Interviewer: The target is the UPF0033 domain-containing protein, and the binder is an 89-residue minibinder.
Target sequence: MQTIDARGAFCPGPLMELIAALKLSTIGDQIEILSTDKGSVADVPEWVAKVGHKMVGVTEKGDHWSIVVEKAK
Starting binder: SNLMRKYYLIVGKEKKLFEASSYEEAKEKIIELIKKYGIKKEVIKKGFIYAVPEETFNNKYNLSYIRYKPEFKEDGTLELTITEVYKAQ

Predicted complex (target, then binder):
């Protein structure tokens, strides 16, 4: 699983890093994005659902969120 | 150019508005902005640099952007290479 540290970035920063990583990934690969941006926590799942990837989960880690997405297409 | 477009430069925690008429002009403006605002080499080296059109900036369903990979030459010159041109469908 690839972990991308996007803490400190405001939206759409975390989403843009996720998009770039998914383009380079193979179906079934999981990508973790670390974010401190509450907007991204809402936006990433909505984008993922729209384009057809798989939400694995969102986990609060105290001072940031862990957002995990699986390439599905 | 008579078709200037507004972009946000996104690098680290920095967000700066600028205008450009092409992807190549945007690259040159970004280098100028980095100098103008004193954006630290350490910040630039940690990630990627984005130009995001103002008109679609916070619209995840209509998102578009240009992604640049920064590289510093041995003489300290910053070079930017386009690694992605993204446009939502």
């Amino acid at each position: 699983m690839q972990t991308i540290d996007a803490r400190g970035a405001f939206c759409p920063g975390p989403l843009m890093e996720l998009i770039a990583a998914l383009k380079l990934s193979t179906i079934g690969d999981q990508i973790e994005i670390l974010s401190t941006d509450k907007g991204s926590v809402a936006d990433v799942p909505e984008w993922v659902a729209k384009v057809g990837h798989k939400m694995v989960g969102v986990t609060e880690k105290g001072d940031h969120w862990s957002i995990v997405v699986e390439k599905a297409k | 150019s008579n078709l200037m477009r507004k972009y946000y430069l996104i690098v680290g925690k920095e967000k700066k508005l600028f205008e450009a008429s092409s992807y190549e002009e945007a690259k040159e403006k970004i280098i100028e902005l980095i100098k103008k605002y004193g954006i630290k080499k350490e910040v630039i080296k940690k990630g990627f640099i984005y130009a995001v059109p103002e008109e679609t900036f916070n619209n995840k369903y209509n998102l578009s952007y240009i992604r640049y990979k920064p590289e510093f030459k041995e003489d300290g010159t910053l070079e930017l290479t386009i690694t992605e041109v993204y446009k939502a469908q």
Every structure and every effect on binding discussed here is a computed estimate, and none has been tested in the lab. The first mutant is F48Q, in a loop of the binder. What does F48 touch beforehand?

Designer: That is unknown, because the model can't place the starting binder on the target with any confidence. With F48Q, computed binding goes up, and the mutant becomes the parent. Q48 now hydrogen-bonds to the target's E17 and rests against it. A likely reason is polarity: glutamine can pair with an acidic neighbor in a way phenylalanine's side chain cannot.

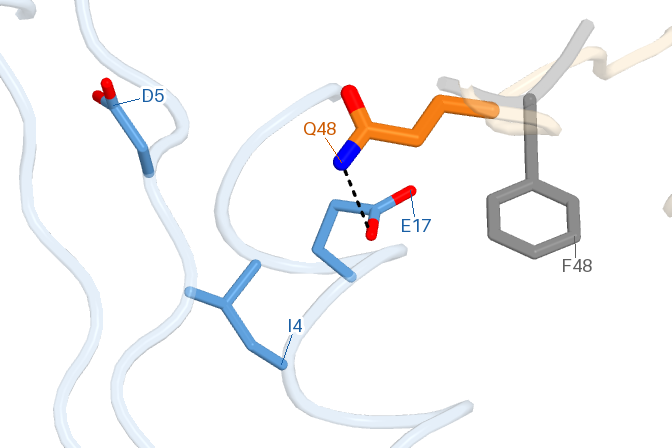
F48Q in close-up beside target residues I4, D5 and E17, with the old side chain in gray, the new one in orange and the target in blue. The close-ups each come from a single predicted structure, whose polar contacts are dashed; some don't hold up in repeat predictions, and the text doesn't count them.

Interviewer: Next is Y61F, in another binder loop. What is Y61 doing?

Designer: Its ring lies against the target's E46 and K50, and it hydrogen-bonds to E46. The swap is favored by the calculation, so F61 joins the parent. F61 keeps both packing contacts but loses the hydrogen bond, and the binder's L63 no longer touches the target's L15. Those losses don't explain a gain. At most, they suggest that the hydroxyl matters less here than the ring.

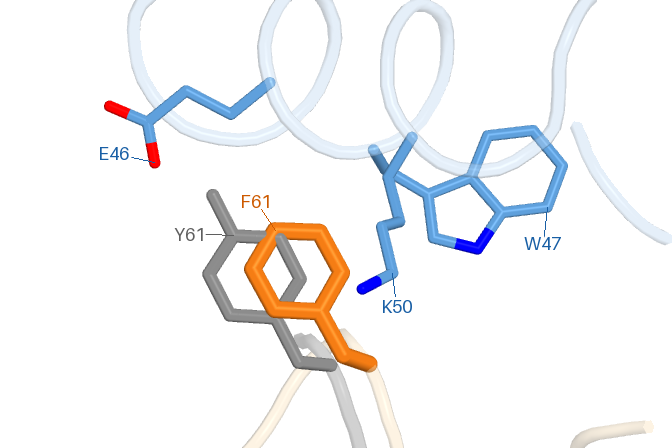
Y61F beside target residues E46, W47 and K50.

Interviewer: Y50F makes a similar change, this time on a binder strand. What does Y50 contribute?

Designer: It packs against the target's M16 and E17 and hydrogen-bonds to E17. This mutant is less likely to bind, by the model, and the parent keeps Y50. F50 still covers M16 and E17, but without the hydrogen bond. The binder's Q48 also loses its hydrogen bond to the backbone of the target's D5. Giving up polar contacts beside an acidic residue plausibly costs something.

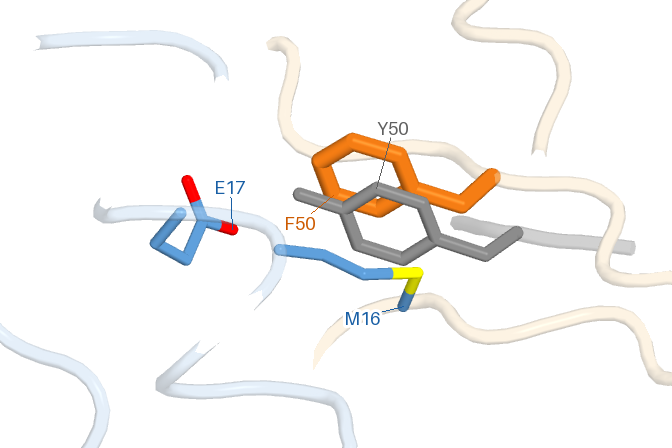
Y50F beside target residues M16 and E17.

Interviewer: Now Y50F returns as part of K13D + Y50F + F72L + E84D. What do the old residues do?

Designer: K13, in a loop, packs on the target's G8 and F10. Y50 makes the contacts just described, F72 has no steady contact, and E84, on a strand, forms a salt bridge with the target's K23.

Together the four swaps are predicted to be advantageous, and all are carried forward. D13 gains a backbone-to-backbone hydrogen bond with G8 and still packs on F10. F50 keeps its packing, L72 stays out of contact, and D84 keeps the salt bridge while also packing on K23. Elsewhere, the binder's G12 pairs with F10, backbone to backbone, and K46 packs on D5 and hydrogen-bonds to R7's backbone. The loop seems to fit better, but no single swap can be given the credit.

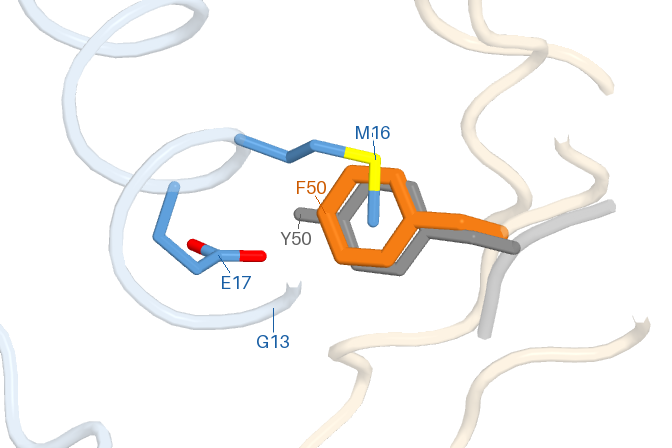
Y50F, from the four-swap mutant, beside target residues G13, M16 and E17.

Interviewer: K46R + R67F touches two positively charged binder residues. What do they hold?

Designer: K46, on a helix, forms a salt bridge with the target's D5, packs on it, and hydrogen-bonds to the backbones of D5 and R7. R67, on a strand, forms a salt bridge with E17. Computed binding goes down sharply, and the parent stands. The model no longer finds a pose it trusts, so there are no new contacts to read. R67F removes a positive charge facing E17, which may matter, whereas K46R keeps its charge. The pair doesn't separate their effects.

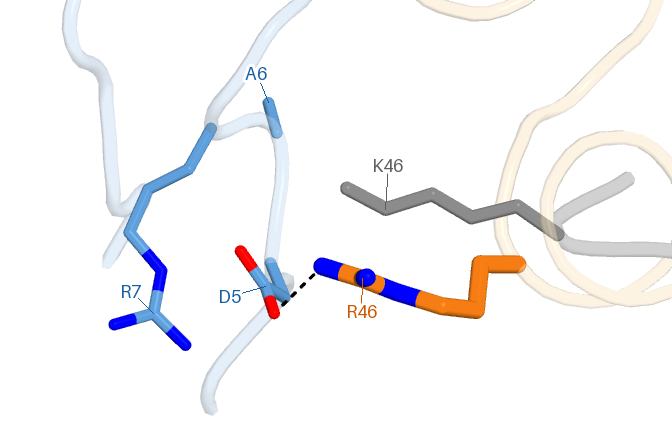
K46R beside target residues D5, A6 and R7.

Interviewer: Then I10R + D13N, on a strand and in the nearby loop?

Designer: I10 packs on the target's M16, while D13 has its backbone pairing with G8 and its contact with F10. The double mutant is disfavored by the calculation, and neither swap is kept. R10 leaves M16, packs on F10 instead and hydrogen-bonds to the backbone of C11. N13 still touches F10 but loses the pairing with G8, and K46 no longer packs on D5. Replacing a greasy side chain next to M16 with a charged one is a plausible part of the cost.

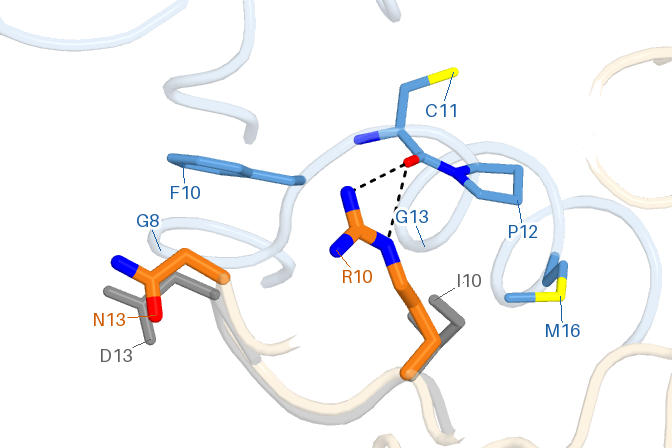
I10R + D13N beside target residues G8, F10, C11, P12, G13 and M16.

Interviewer: What about F61I + D84Q?

Designer: F61 lies against E46 and K50, and D84 packs on K23 and forms a salt bridge with it. This mutant is far less likely to bind, by the model, so the parent is unchanged. Confidence in the pose is gone, and the new contacts can't be read. The swaps remove an aromatic ring and a negative charge that faces a lysine. Either loss could hurt, and this test can't say which does.

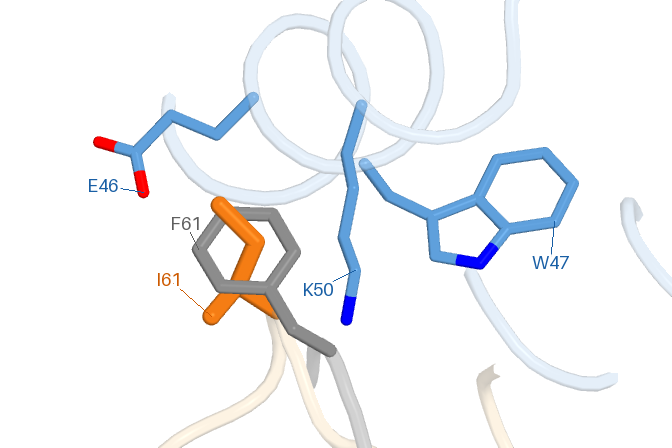
F61I beside target residues E46, W47 and K50.

Interviewer: Y86F removes one hydroxyl from a strand residue. What does Y86 touch?

Designer: The target's I19, which it packs against. The swap is predicted to be damaging, and Y86 stays. F86 packs on I19 just as before, so the listed contacts don't explain the drop.

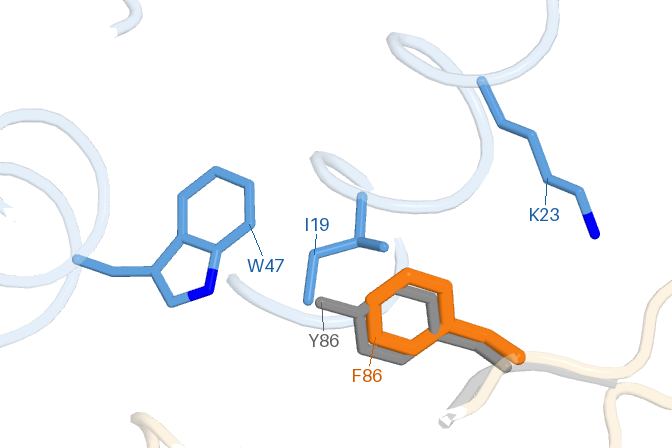
Y86F beside target residues I19, K23 and W47.

Interviewer: K60Y trades a charged loop residue for an aromatic one. What is K60's role?

Designer: It packs on the target's D43 and E46 and forms salt bridges with both. Computed binding falls steeply with Y60, and the parent keeps its lysine. The model has no reliable pose for this mutant. Tyrosine carries no positive charge to answer two acidic residues, which is the likeliest reason.

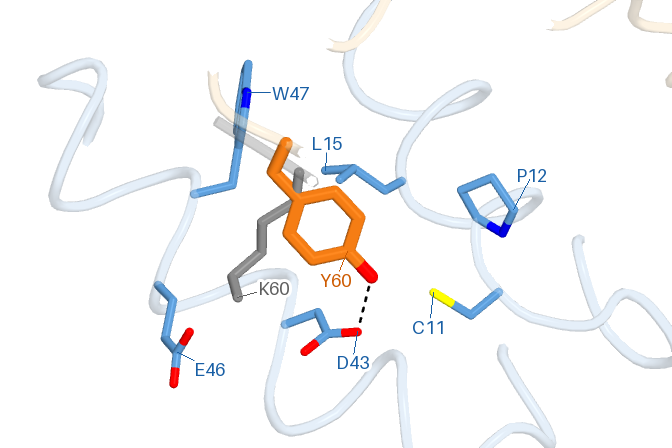
K60Y beside target residues C11, P12, L15, D43, E46 and W47.

Interviewer: K45E + N58G comes next, on a helix and in a loop. Do those residues reach the target?

Designer: Neither K45 nor N58 makes a steady contact. Even so, the mutant is more likely to bind, by the model, and both swaps enter the parent. E45 and G58 don't touch the target either. The one recorded gain is elsewhere, where the binder's R67 now also packs on the target's A20. That doesn't amount to an explanation, and the two swaps can't be told apart.

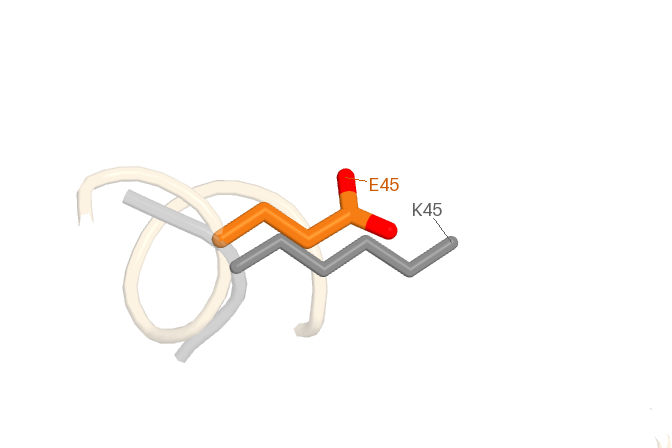
K45E, with no target residue close enough to be drawn.

Interviewer: F61L tests position 61 by itself. Is the starting contact still the same?

Designer: Yes, F61 packs on E46 and K50. The leucine is strongly disfavored by the calculation, and F61 remains. L61 touches the same two residues and even adds a hydrogen bond from its own backbone to K50. What it lacks is the aromatic ring, whose flat surface may suit this spot better.

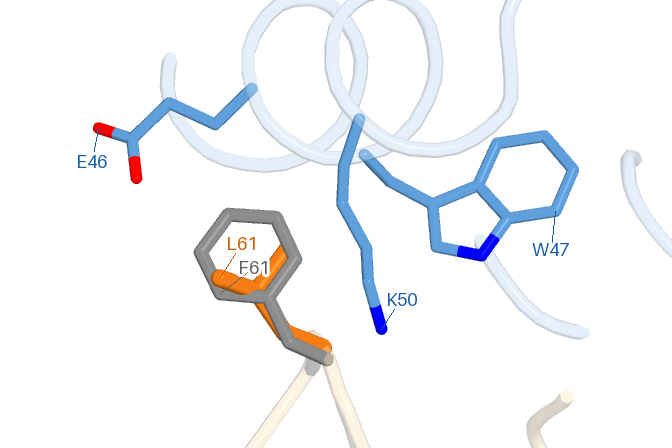
F61L beside target residues E46, W47 and K50.

Interviewer: Now a larger set: D13E + L17I + K46N + F50Y. What is at stake?

Designer: D13 pairs with G8 through its backbone and packs on F10. K46 has its salt bridge and packing with D5, plus hydrogen bonds to the backbones of D5 and R7. F50 packs on M16 and E17, and L17, on a strand, has no steady contact.

The combination is predicted to be badly damaging, and none of it is kept. Y50 regains a hydrogen bond to E17, but E13 touches only G8, N46 has no steady contact, and I17 still has none. G12's pairing with F10, Q48's hydrogen bond to D5's backbone and L63's packing on M16 also vanish. Losing lysine's charge beside D5 is a reasonable suspect, though four swaps at once prove nothing about one.

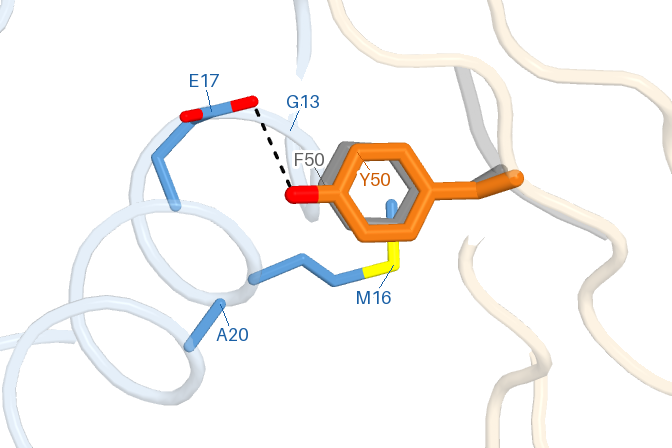
F50Y, from the four-swap mutant, beside target residues G13, M16, E17 and A20.

Interviewer: F50H is a single swap at that strand position. How does histidine compare?

Designer: F50 offers packing on M16 and E17. The swap is tolerated, with computed binding about level, so the parent keeps F50. H50 packs on the same residues and adds a hydrogen bond to E17. Both side chains are aromatic, which may be why they are nearly interchangeable.

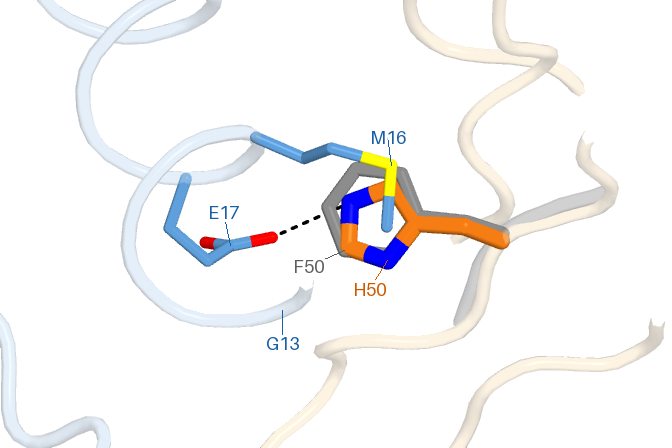
F50H beside target residues G13, M16 and E17.

Interviewer: Y65W puts a bigger ring on a neighboring strand. What does Y65 do?

Designer: It packs on M16 and I19, and its side chain hydrogen-bonds to the backbone of A20. Computed binding goes down by a wide margin, and Y65 stays. W65 packs on M16, I19 and A20 but loses the hydrogen bond. Contacts also disappear around it: L63 with M16, R67 with A20, and D84's packing on K23. Tryptophan's extra bulk probably disturbs a close fit.

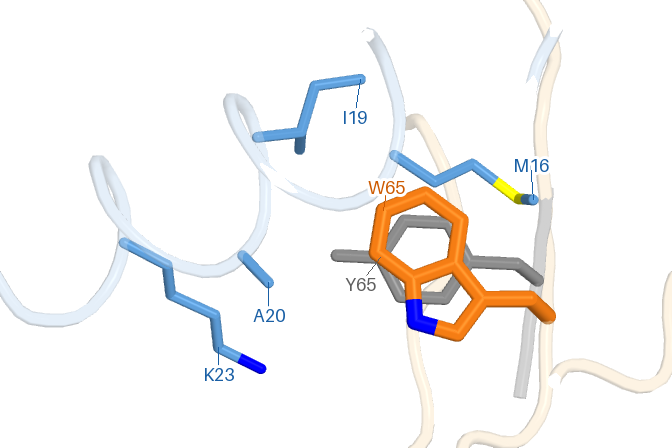
Y65W beside target residues M16, I19, A20 and K23.

Interviewer: And Q48Y + L63M, both in loops?

Designer: Q48 packs on E17 and hydrogen-bonds to D5's backbone, while L63 packs on P12 and M16. The pair is far less likely to bind, by the model, and the parent is untouched. Y48 still packs on E17 but loses the hydrogen bond. M63 covers P12 and M16 and reaches L15 too. K46 also loses its hydrogen bond to D5's backbone. Fewer polar links to D5 may be part of the cost, but the swaps aren't separated.

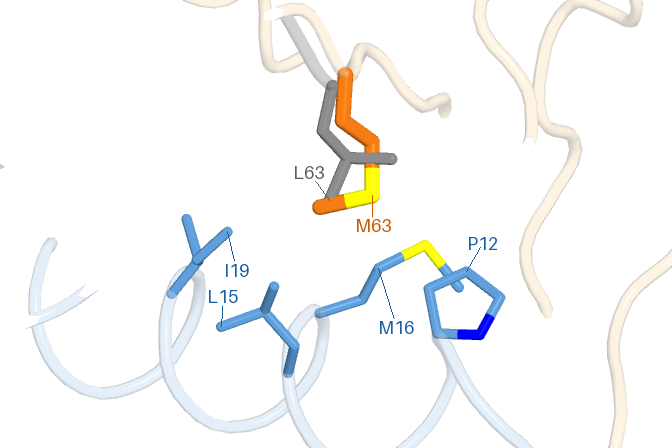
L63M beside target residues P12, L15, M16 and I19.

Interviewer: F50R + V85D places a charge on each of two strands. What is there before?

Designer: F50 packs on M16 and E17, and V85 hydrogen-bonds to K23 through its own backbone. Together the swaps are heavily disfavored by the calculation, and neither is adopted. No dependable pose remains. Charge alone doesn't explain it, since arginine could suit E17 and aspartate could suit K23. Losing the ring at 50 is one possible cause.

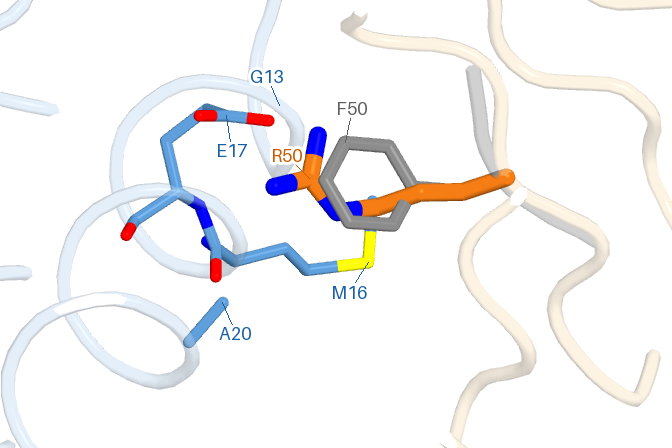
F50R, laid onto the parent's pose, beside target residues G13, M16, E17 and A20.

Interviewer: Which design stands at the end?

Designer: The K45E + N58G mutant, which also carries F48Q, Y61F, K13D, Y50F, F72L and E84D. It is predicted to bind far better than the starting binder, and its modeled pose is a confident one.
Final binder: SNLMRKYYLIVGDEKKLFEASSYEEAKEKIIELIKKYGIKKEVIEKGQIFAVPEETFGNKFNLSYIRYKPELKEDGTLELTITDVYKAQ

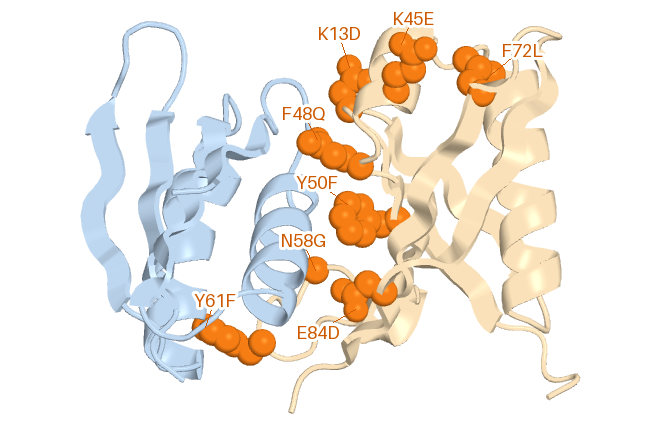
The whole final complex, with the target in pale blue, the binder in pale orange and the side chains changed from the start as orange spheres.

Interviewer: So what does this target want from a binder?

Designer: The predictions favor charges that answer the target's own. K60 facing D43 and E46 has the clearest support, since losing it alone is costly. K46 by D5, R67 by E17 and an acidic residue at 84 by K23 fit the same pattern, but their swaps were only tried in company.

Around M16 and I19, the predictions favor a snug, mostly greasy surface: I10, V52, L63, Y65 and Y86. Keep the tyrosines at 65 and 86, because tryptophan at 65 and phenylalanine at 86 each score as losses. Position 61 wants phenylalanine, and leucine is a poor stand-in even though it touches the same residues.

Position 50 appears to want an aromatic ring. Phenylalanine and histidine come out level, while tyrosine's standing against phenylalanine is unsettled: it does better in an early parent, and later appears only within a failing group. At 48, glutamine beats phenylalanine in the starting binder. In the loop at 12 and 13, backbone pairing with F10 and G8 goes with the better designs, and D13 is the safest choice so far.

What to avoid is removing a charge that has a partner, or forcing extra bulk into a close fit. Nor should contacts be read as the whole story, since K45E + N58G helps without touching the target, and Y86F hurts with its contact intact.